Side-chain changes in a minibinder against an FCP1 homology domain protein

The site on this FCP1 homology domain-containing protein from Bacillales posed a mixed chemical problem. Built mostly of loops, it set clustered carboxylates, which are costly to strip of water, near aromatic rings and exposed backbone. A 93-residue helical minibinder had to accommodate them all. Every structure and every effect on binding described here was computed, not measured.

Target sequence: MKLIFLDIDGVLVTSNSLIPSDKYFGHTFDPNCVRKFIEILTATKAKIVISSSWREGRTLTQLQSIFRANGLEDCVIGVTPSFNDETIRGIEIQTYLDAFDDLEGFVIIDDEEEMGELEPFLVVTDFRTGITESVKDDVINRLMMNKQ

Starting binder, the initial lead: EDLFDELFDIVSKKNSYEVIQAIMEYLFEKGGLDYREASKIYSKFRLKYKRRKKKRLNKKDVEELLDEIKEKFGDSISEEDVEDLIRYIEKVI

Computed backbone of the complex, before any changes:
Amino acid sequence: MKLIFLDIDGVLVTSNSLIPSDKYFGHTFDPNCVRKFIEILTATKAKIVISSSWREGRTLTQLQSIFRANGLEDCVIGVTPSFNDETIRGIEIQTYLDAFDDLEGFVIIDDEEEMGELEPFLVVTDFRTGITESVKDDVINRLMMNKQ
Amino acid sequence: EDLFDELFDIVSKKNSYEVIQAIMEYLFEKGGLDYREASKIYSKFRLKYKRRKKKRLNKKDVEELLDEIKEKFGDSISEEDVEDLIRYIEKVI
Repeated sequence: MKLIFLDIDGVLVTSNSLIPSDKYFGHTFDPNCVRKFIEILTATKAKIVISSSWREGRTLTQLQSIFRANGLEDCVIGVTPSFNDETIRGIEIQTYLDAFDDLEGFVIIDDEEEMGELEPFLVVTDFRTGITESVKDDVINRLMMNKQ
Repeated sequence: EDLFDELFDIVSKKNSYEVIQAIMEYLFEKGGLDYREASKIYSKFRLKYKRRKKKRLNKKDVEELLDEIKEKFGDSISEEDVEDLIRYIEKVI
């Protein structure tokens, strides 16, 4: 299975599209980012693990409902553990990876660069634009590589 | 009676995003805010905490949040309202 560790702010929610939802507490996803993310999911068959602060105080079912409300069905399979301290996100992601079976490959999509040893797997976004065409292409290329 | 200090003692030990969500849920369920207003306040503070990298709230953060809530209500927050909020937060977080 291919995995995407997904942030939401600066990835699917951008400073150009700060519109409150009427279906859940928070902003709606930027439609331009959602279209590009659908292309990623279609090309790679990757599944999503939420690494975002959006997972705080929410169940997996609630996160899946939020994604469905934004046109992203049947793609979210889990969340990284939350260490409610100063633990960096890369350690939370690594903890999920250490317990995951059947990993074919993964990427991290996040607007924050501090991933520790996982920085080579990070596709960094700009908070203003989120998933751009170049971000989409990079993610697909990384997940679909057959070398080494 | 320092209800603000009691509220602060409870929420300062909790994740900031869980706190803001619990407070907005309380206000929505008790009829103090409609859903869209609660979502707007939630989103404003969540992004603020992300930009400032705040996983925990200090006293100033709690004051800012309470000031925003007071502004939306147009009335003073009573001691009974604060006590009810404290009990709600302790129940759900």

Step 1. With Y17Q and S43H, predicted binding came out far weaker than for the starting design. Binder Y17 had rested against target S53 and E56, and binder S43 against target H27. The variant had no reliable pose, so the lost ring and the added bulk could not be judged separately.

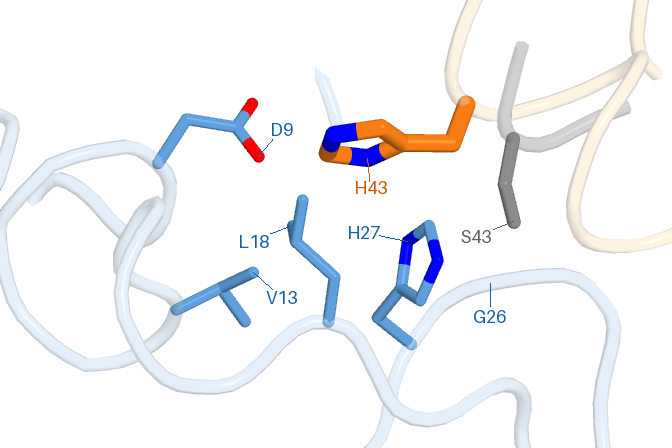
S43H near target D9, L18, G26 and H27, with the old side chain gray, the new one orange and target residues blue. In every panel, a dashed line is a polar contact in that particular model; only those that persist from model to model count as bonds in the text.

Step 2. With Y35H, R36Q and R46K in place, the binder was expected to bind much worse, and no dependable complex emerged. Binder Y35 had lain along target D22 to F25, hydrogen-bonding to the backbone, which a shorter histidine might not reach. However, binder R46 had paired with target D9 and R36 had grazed target P20, so the cause stayed open.

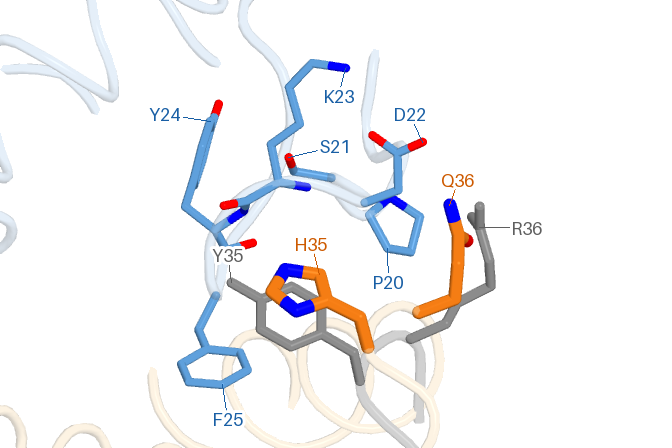
Y35H and R36Q beside target P20 to F25.

Step 3. Variant S39D showed a large loss in computed affinity and could not be placed with confidence. Binder S39 had touched target F25 and hydrogen-bonded to the backbone of G26. Aspartate probably suited this loop poorly because it brought a partly buried charge and could not donate hydrogen bonds.

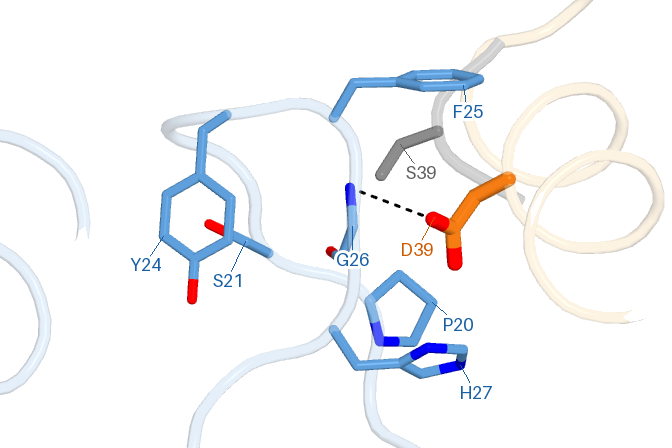
S39D among target P20, S21 and Y24 to H27.

Step 4. R36K with L47A was predicted to leave complex formation about unaffected. The new lysine met target D22, while alanine gave up the leucine's contacts with target D9 and F127. Elsewhere, binder F28 reached target F25 and binder K50 lost its salt bridge to target D7. Gains and losses may have cancelled, and neither change was kept.

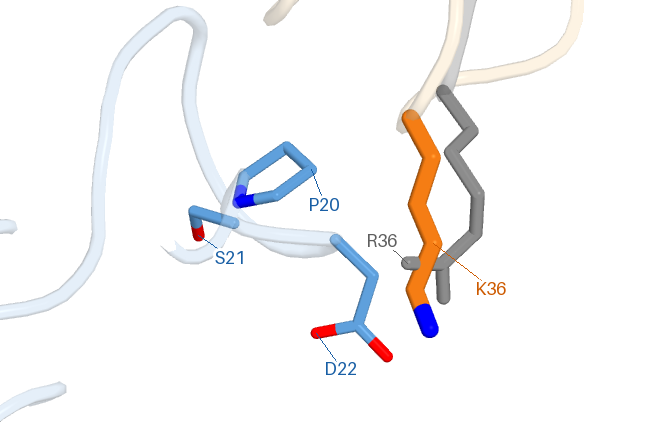
R36K beside target P20, S21 and D22.

Step 5. For N15D with E18P, the predicted outcome was a steep loss of affinity, with no trustworthy pose. Binder N15 had hydrogen-bonded to target N84 and touched E56, while binder E18 had lain on target G57. Either a new charge near target E56 or a proline in helix 2 could have been responsible.

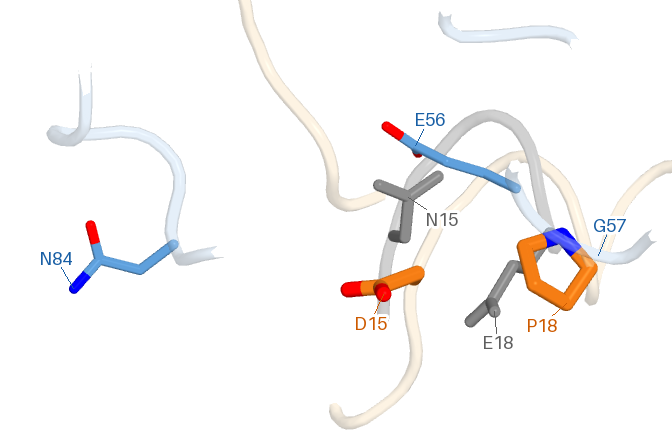
N15D and E18P near target E56, G57 and N84.

Step 6. Modelled affinity for S39F with K55M declined sharply from the current lead, and the binder found no settled position. Phenylalanine may have crowded the target loop around G26. Methionine, for its part, could not replace the hydrogen bond from binder K55 to the backbone of target D85.

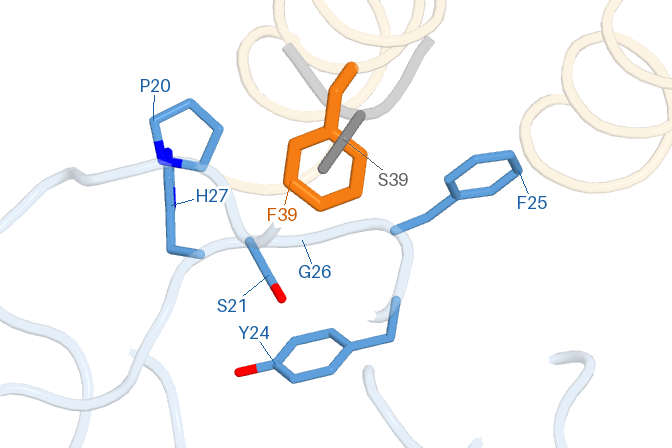
S39F laid onto the earlier design's pose, near target P20, S21 and Y24 to H27.

Step 7. With S43A, predicted binding came out stronger, and this variant became the current lead. Serine had touched target H27, whereas alanine touched both G26 and H27. A small nonpolar group plausibly fitted closer, with no hydroxyl to desolvate, and alanine also tends to stabilize a helix.

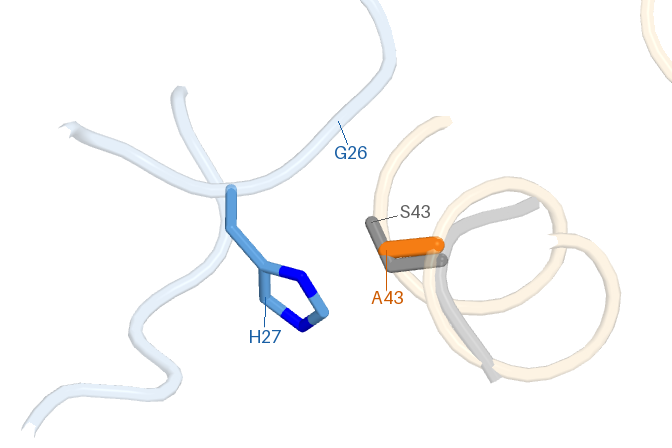
S43A against target G26 and H27.

Step 8. Carrying Y17F, R46A and K53H, the binder was expected to bind better, and all three were kept. Phenylalanine preserved the packing on target S53 and E56, and histidine, like the lysine, only brushed target E112. Alanine surrendered the arginine's contacts with target D9, S53 and W54. Meanwhile, binder K50 paired with target E112 and binder R51 reached target F127. No single change could be credited, but the arginine's salt bridge to D9 appeared dispensable.

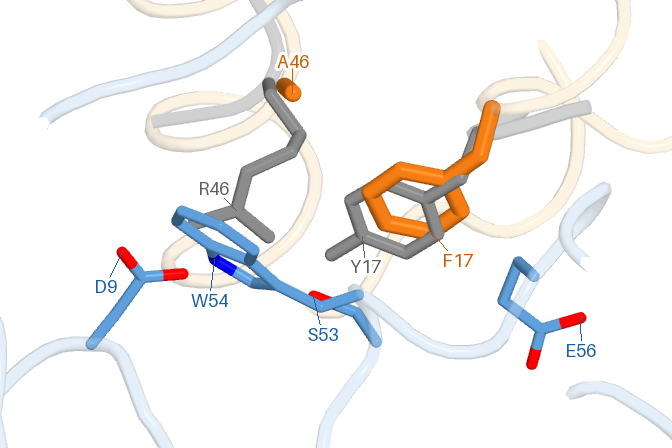
Y17F and R46A near target D9, S53, W54 and E56.

Step 9. Variant K55R showed essentially no change in computed affinity and was set aside. Arginine retained the lysine's salt bridges to target E56 and E92, along with its closeness to the target's own positive R55, but lost hydrogen bonds to target S82 and F83. Either cation seemed adequate here.

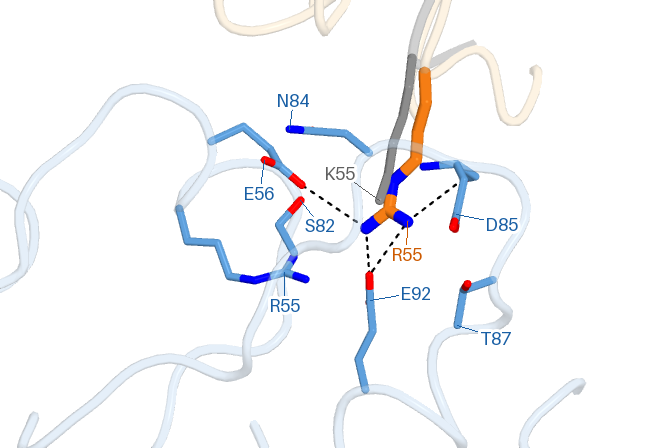
Binder K55R among target R55, E56, S82, N84, D85, T87 and E92.

Step 10. N15D with S39T was predicted to disfavor complex formation heavily, leaving no credible pose. In the current lead, binder N15 hydrogen-bonded to target E56, which aspartate would be likely to repel. Binder S39 bonded to the backbone of target S21, Y24 and G26, where a branched threonine might fit badly. Neither explanation was tested alone.

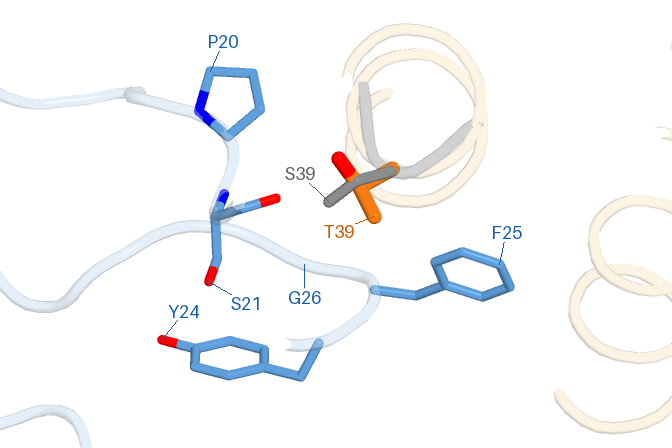
S39T laid onto the earlier design's pose, near target P20, S21 and Y24 to G26.

Step 11. For Q21L with K30E, the predicted outcome was a gain of affinity, making this the current lead. Glutamine had only skimmed target F25, E56 and G57, while leucine packed against F25 and G57. Binder position 30 made no lasting contact before or after. Added nonpolar packing was the more natural explanation, although a contribution from K30E could not be excluded.

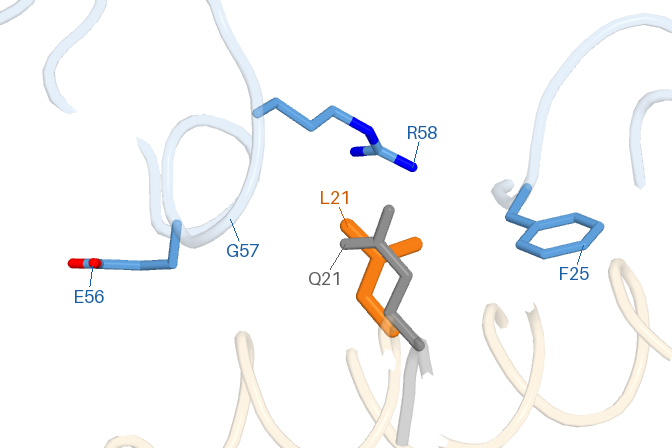
Q21L near target F25, E56, G57 and R58.

Step 12. Modelled affinity for Y42T with L47M fell far below the current lead, without a convincing complex. Binder Y42 had covered target F25 and G26, and binder L47 had touched target D9, L18, H27 and F127. Since alanine at 47 had been tolerated in step 4, the missing aromatic ring was the likelier cause, though methionine might have clashed.

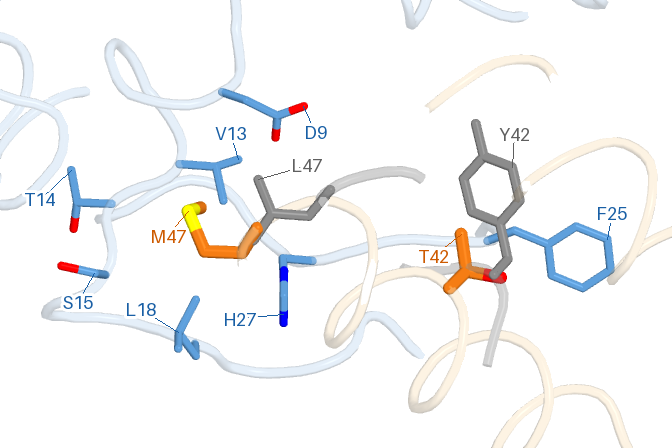
L47M and Y42T near target D9, L18, F25 and H27.

Step 13. With E18N, predicted binding came out far weaker, and the pose became uncertain. Binder E18 had packed on target E56 and G57 despite the like charge of E56. Removing that repulsion might have seemed helpful, so the contacts did not readily explain the result. Asparagine's shorter reach or poorer helix preference may have mattered.

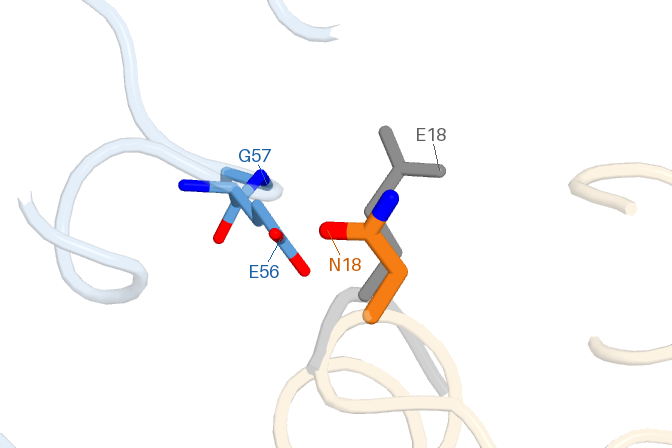
E18N beside target E56 and G57.

Step 14. With M24A and K55R in place, the binder was expected to bind about the same, and the current lead stood. Alanine still touched target F25, suggesting that methionine's length was unnecessary. Arginine kept the salt bridge to target E92 and added one to E56, but came near target R55 and lost the backbone bond to T87.

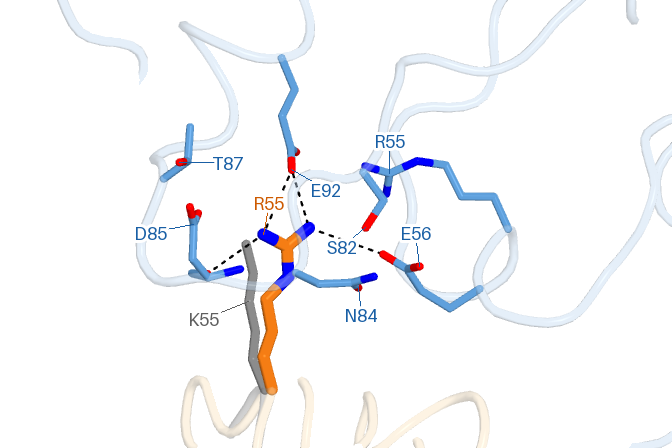
Binder K55R with target R55, E56, D85, T87 and E92.

Step 15. Variant S39N with K55R showed no real change in computed affinity and was not adopted. Asparagine reproduced the serine's hydrogen bonds to the backbone of target S21, Y24 and G26. Arginine again paired with target E56 and E92, this time bonding to S82 instead of D85 and T87.

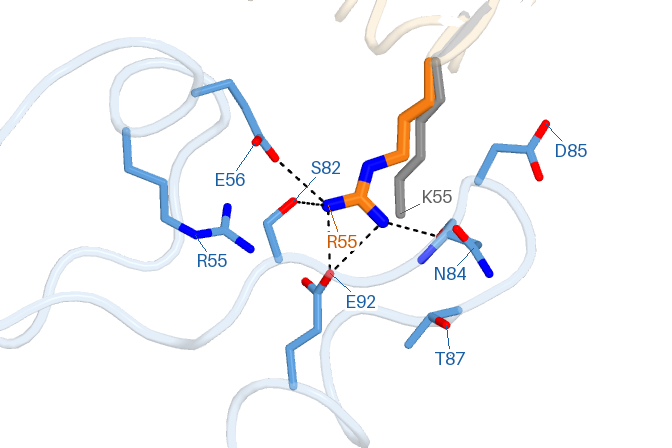
Binder K55R near target R55, E56, S82, D85 and E92.

Step 16. S39N with R56I was predicted to disfavor complex formation strongly. Asparagine again held the target loop's backbone. Binder R56 had packed on target N84 and hydrogen-bonded to its backbone, whereas isoleucine merely grazed target D85. That lost attachment was the more probable cause.

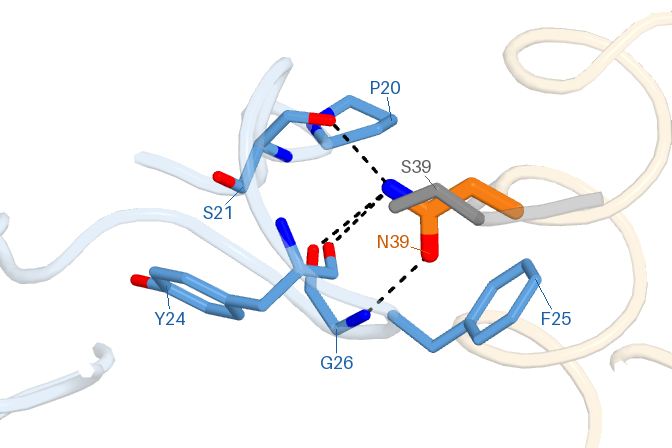
S39N beside target P20, S21 and Y24 to G26.

Step 17. For S39N alone, the predicted outcome was roughly unchanged affinity, so serine stayed. The bonds to the target backbone and the contact with target F25 persisted. This pointed to R56I as the source of the loss in step 16. It also suggested that the aspartate of step 3 had been hampered by its charge or inability to donate hydrogen bonds, rather than its size.

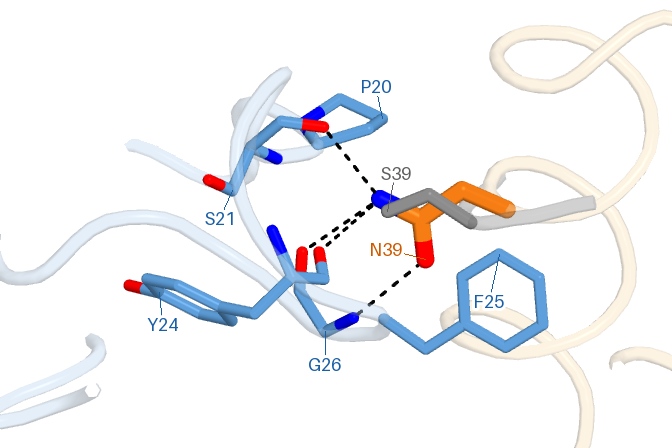
S39N with target P20, S21, Y24, F25 and G26.

The best design overall came from step 11 and carried Y17F, Q21L, K30E, S43A, R46A and K53H. Its predicted binding was far stronger than the starting design's, and its interface was modelled with confidence.

Final binder: EDLFDELFDIVSKKNSFEVILAIMEYLFEEGGLDYREASKIYAKFALKYKRRHKKRLNKKDVEELLDEIKEKFGDSISEEDVEDLIRYIEKVI

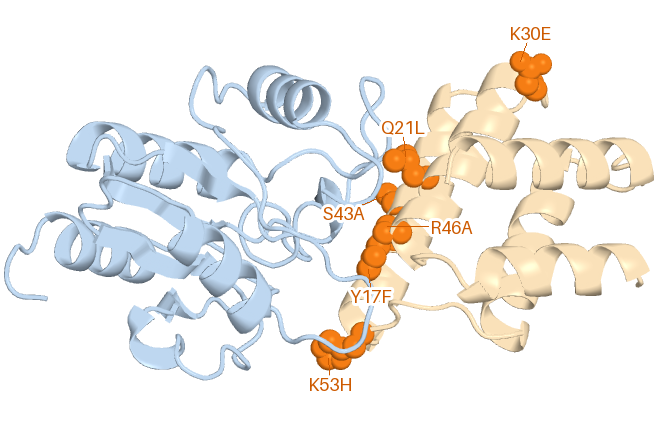
The whole final complex, with the target pale blue, the binder pale orange and side chains that differ from the start as orange spheres.

The predictions favored a largely nonpolar cradle around target F25, including binder L21, F28, Y35 and Y42, with F17 against target S53 and E56. Along the F25 loop, they favored a compact, neutral hydrogen-bond donor at binder 39, either serine or asparagine, and alanine at 43. Side-chain length seemed less important at binder 24 and 47.

The acidic regions were met by cations: binder K50 against target D7, D111 and E112, and lysine or arginine at binder 55 against target E92. Binder R56 appeared important for holding target N84, while arginine at 46 could be spared.

The predictions argued most directly against aspartate at binder 39, asparagine at 18 and isoleucine at 56. More tentatively, because these changes came only in combinations, they discouraged aspartate at 15, proline at 18, bulky or branched residues at 39, histidine at 43, loss of the charge at 55, and replacing the rings at 17, 35 or 42 with smaller polar groups.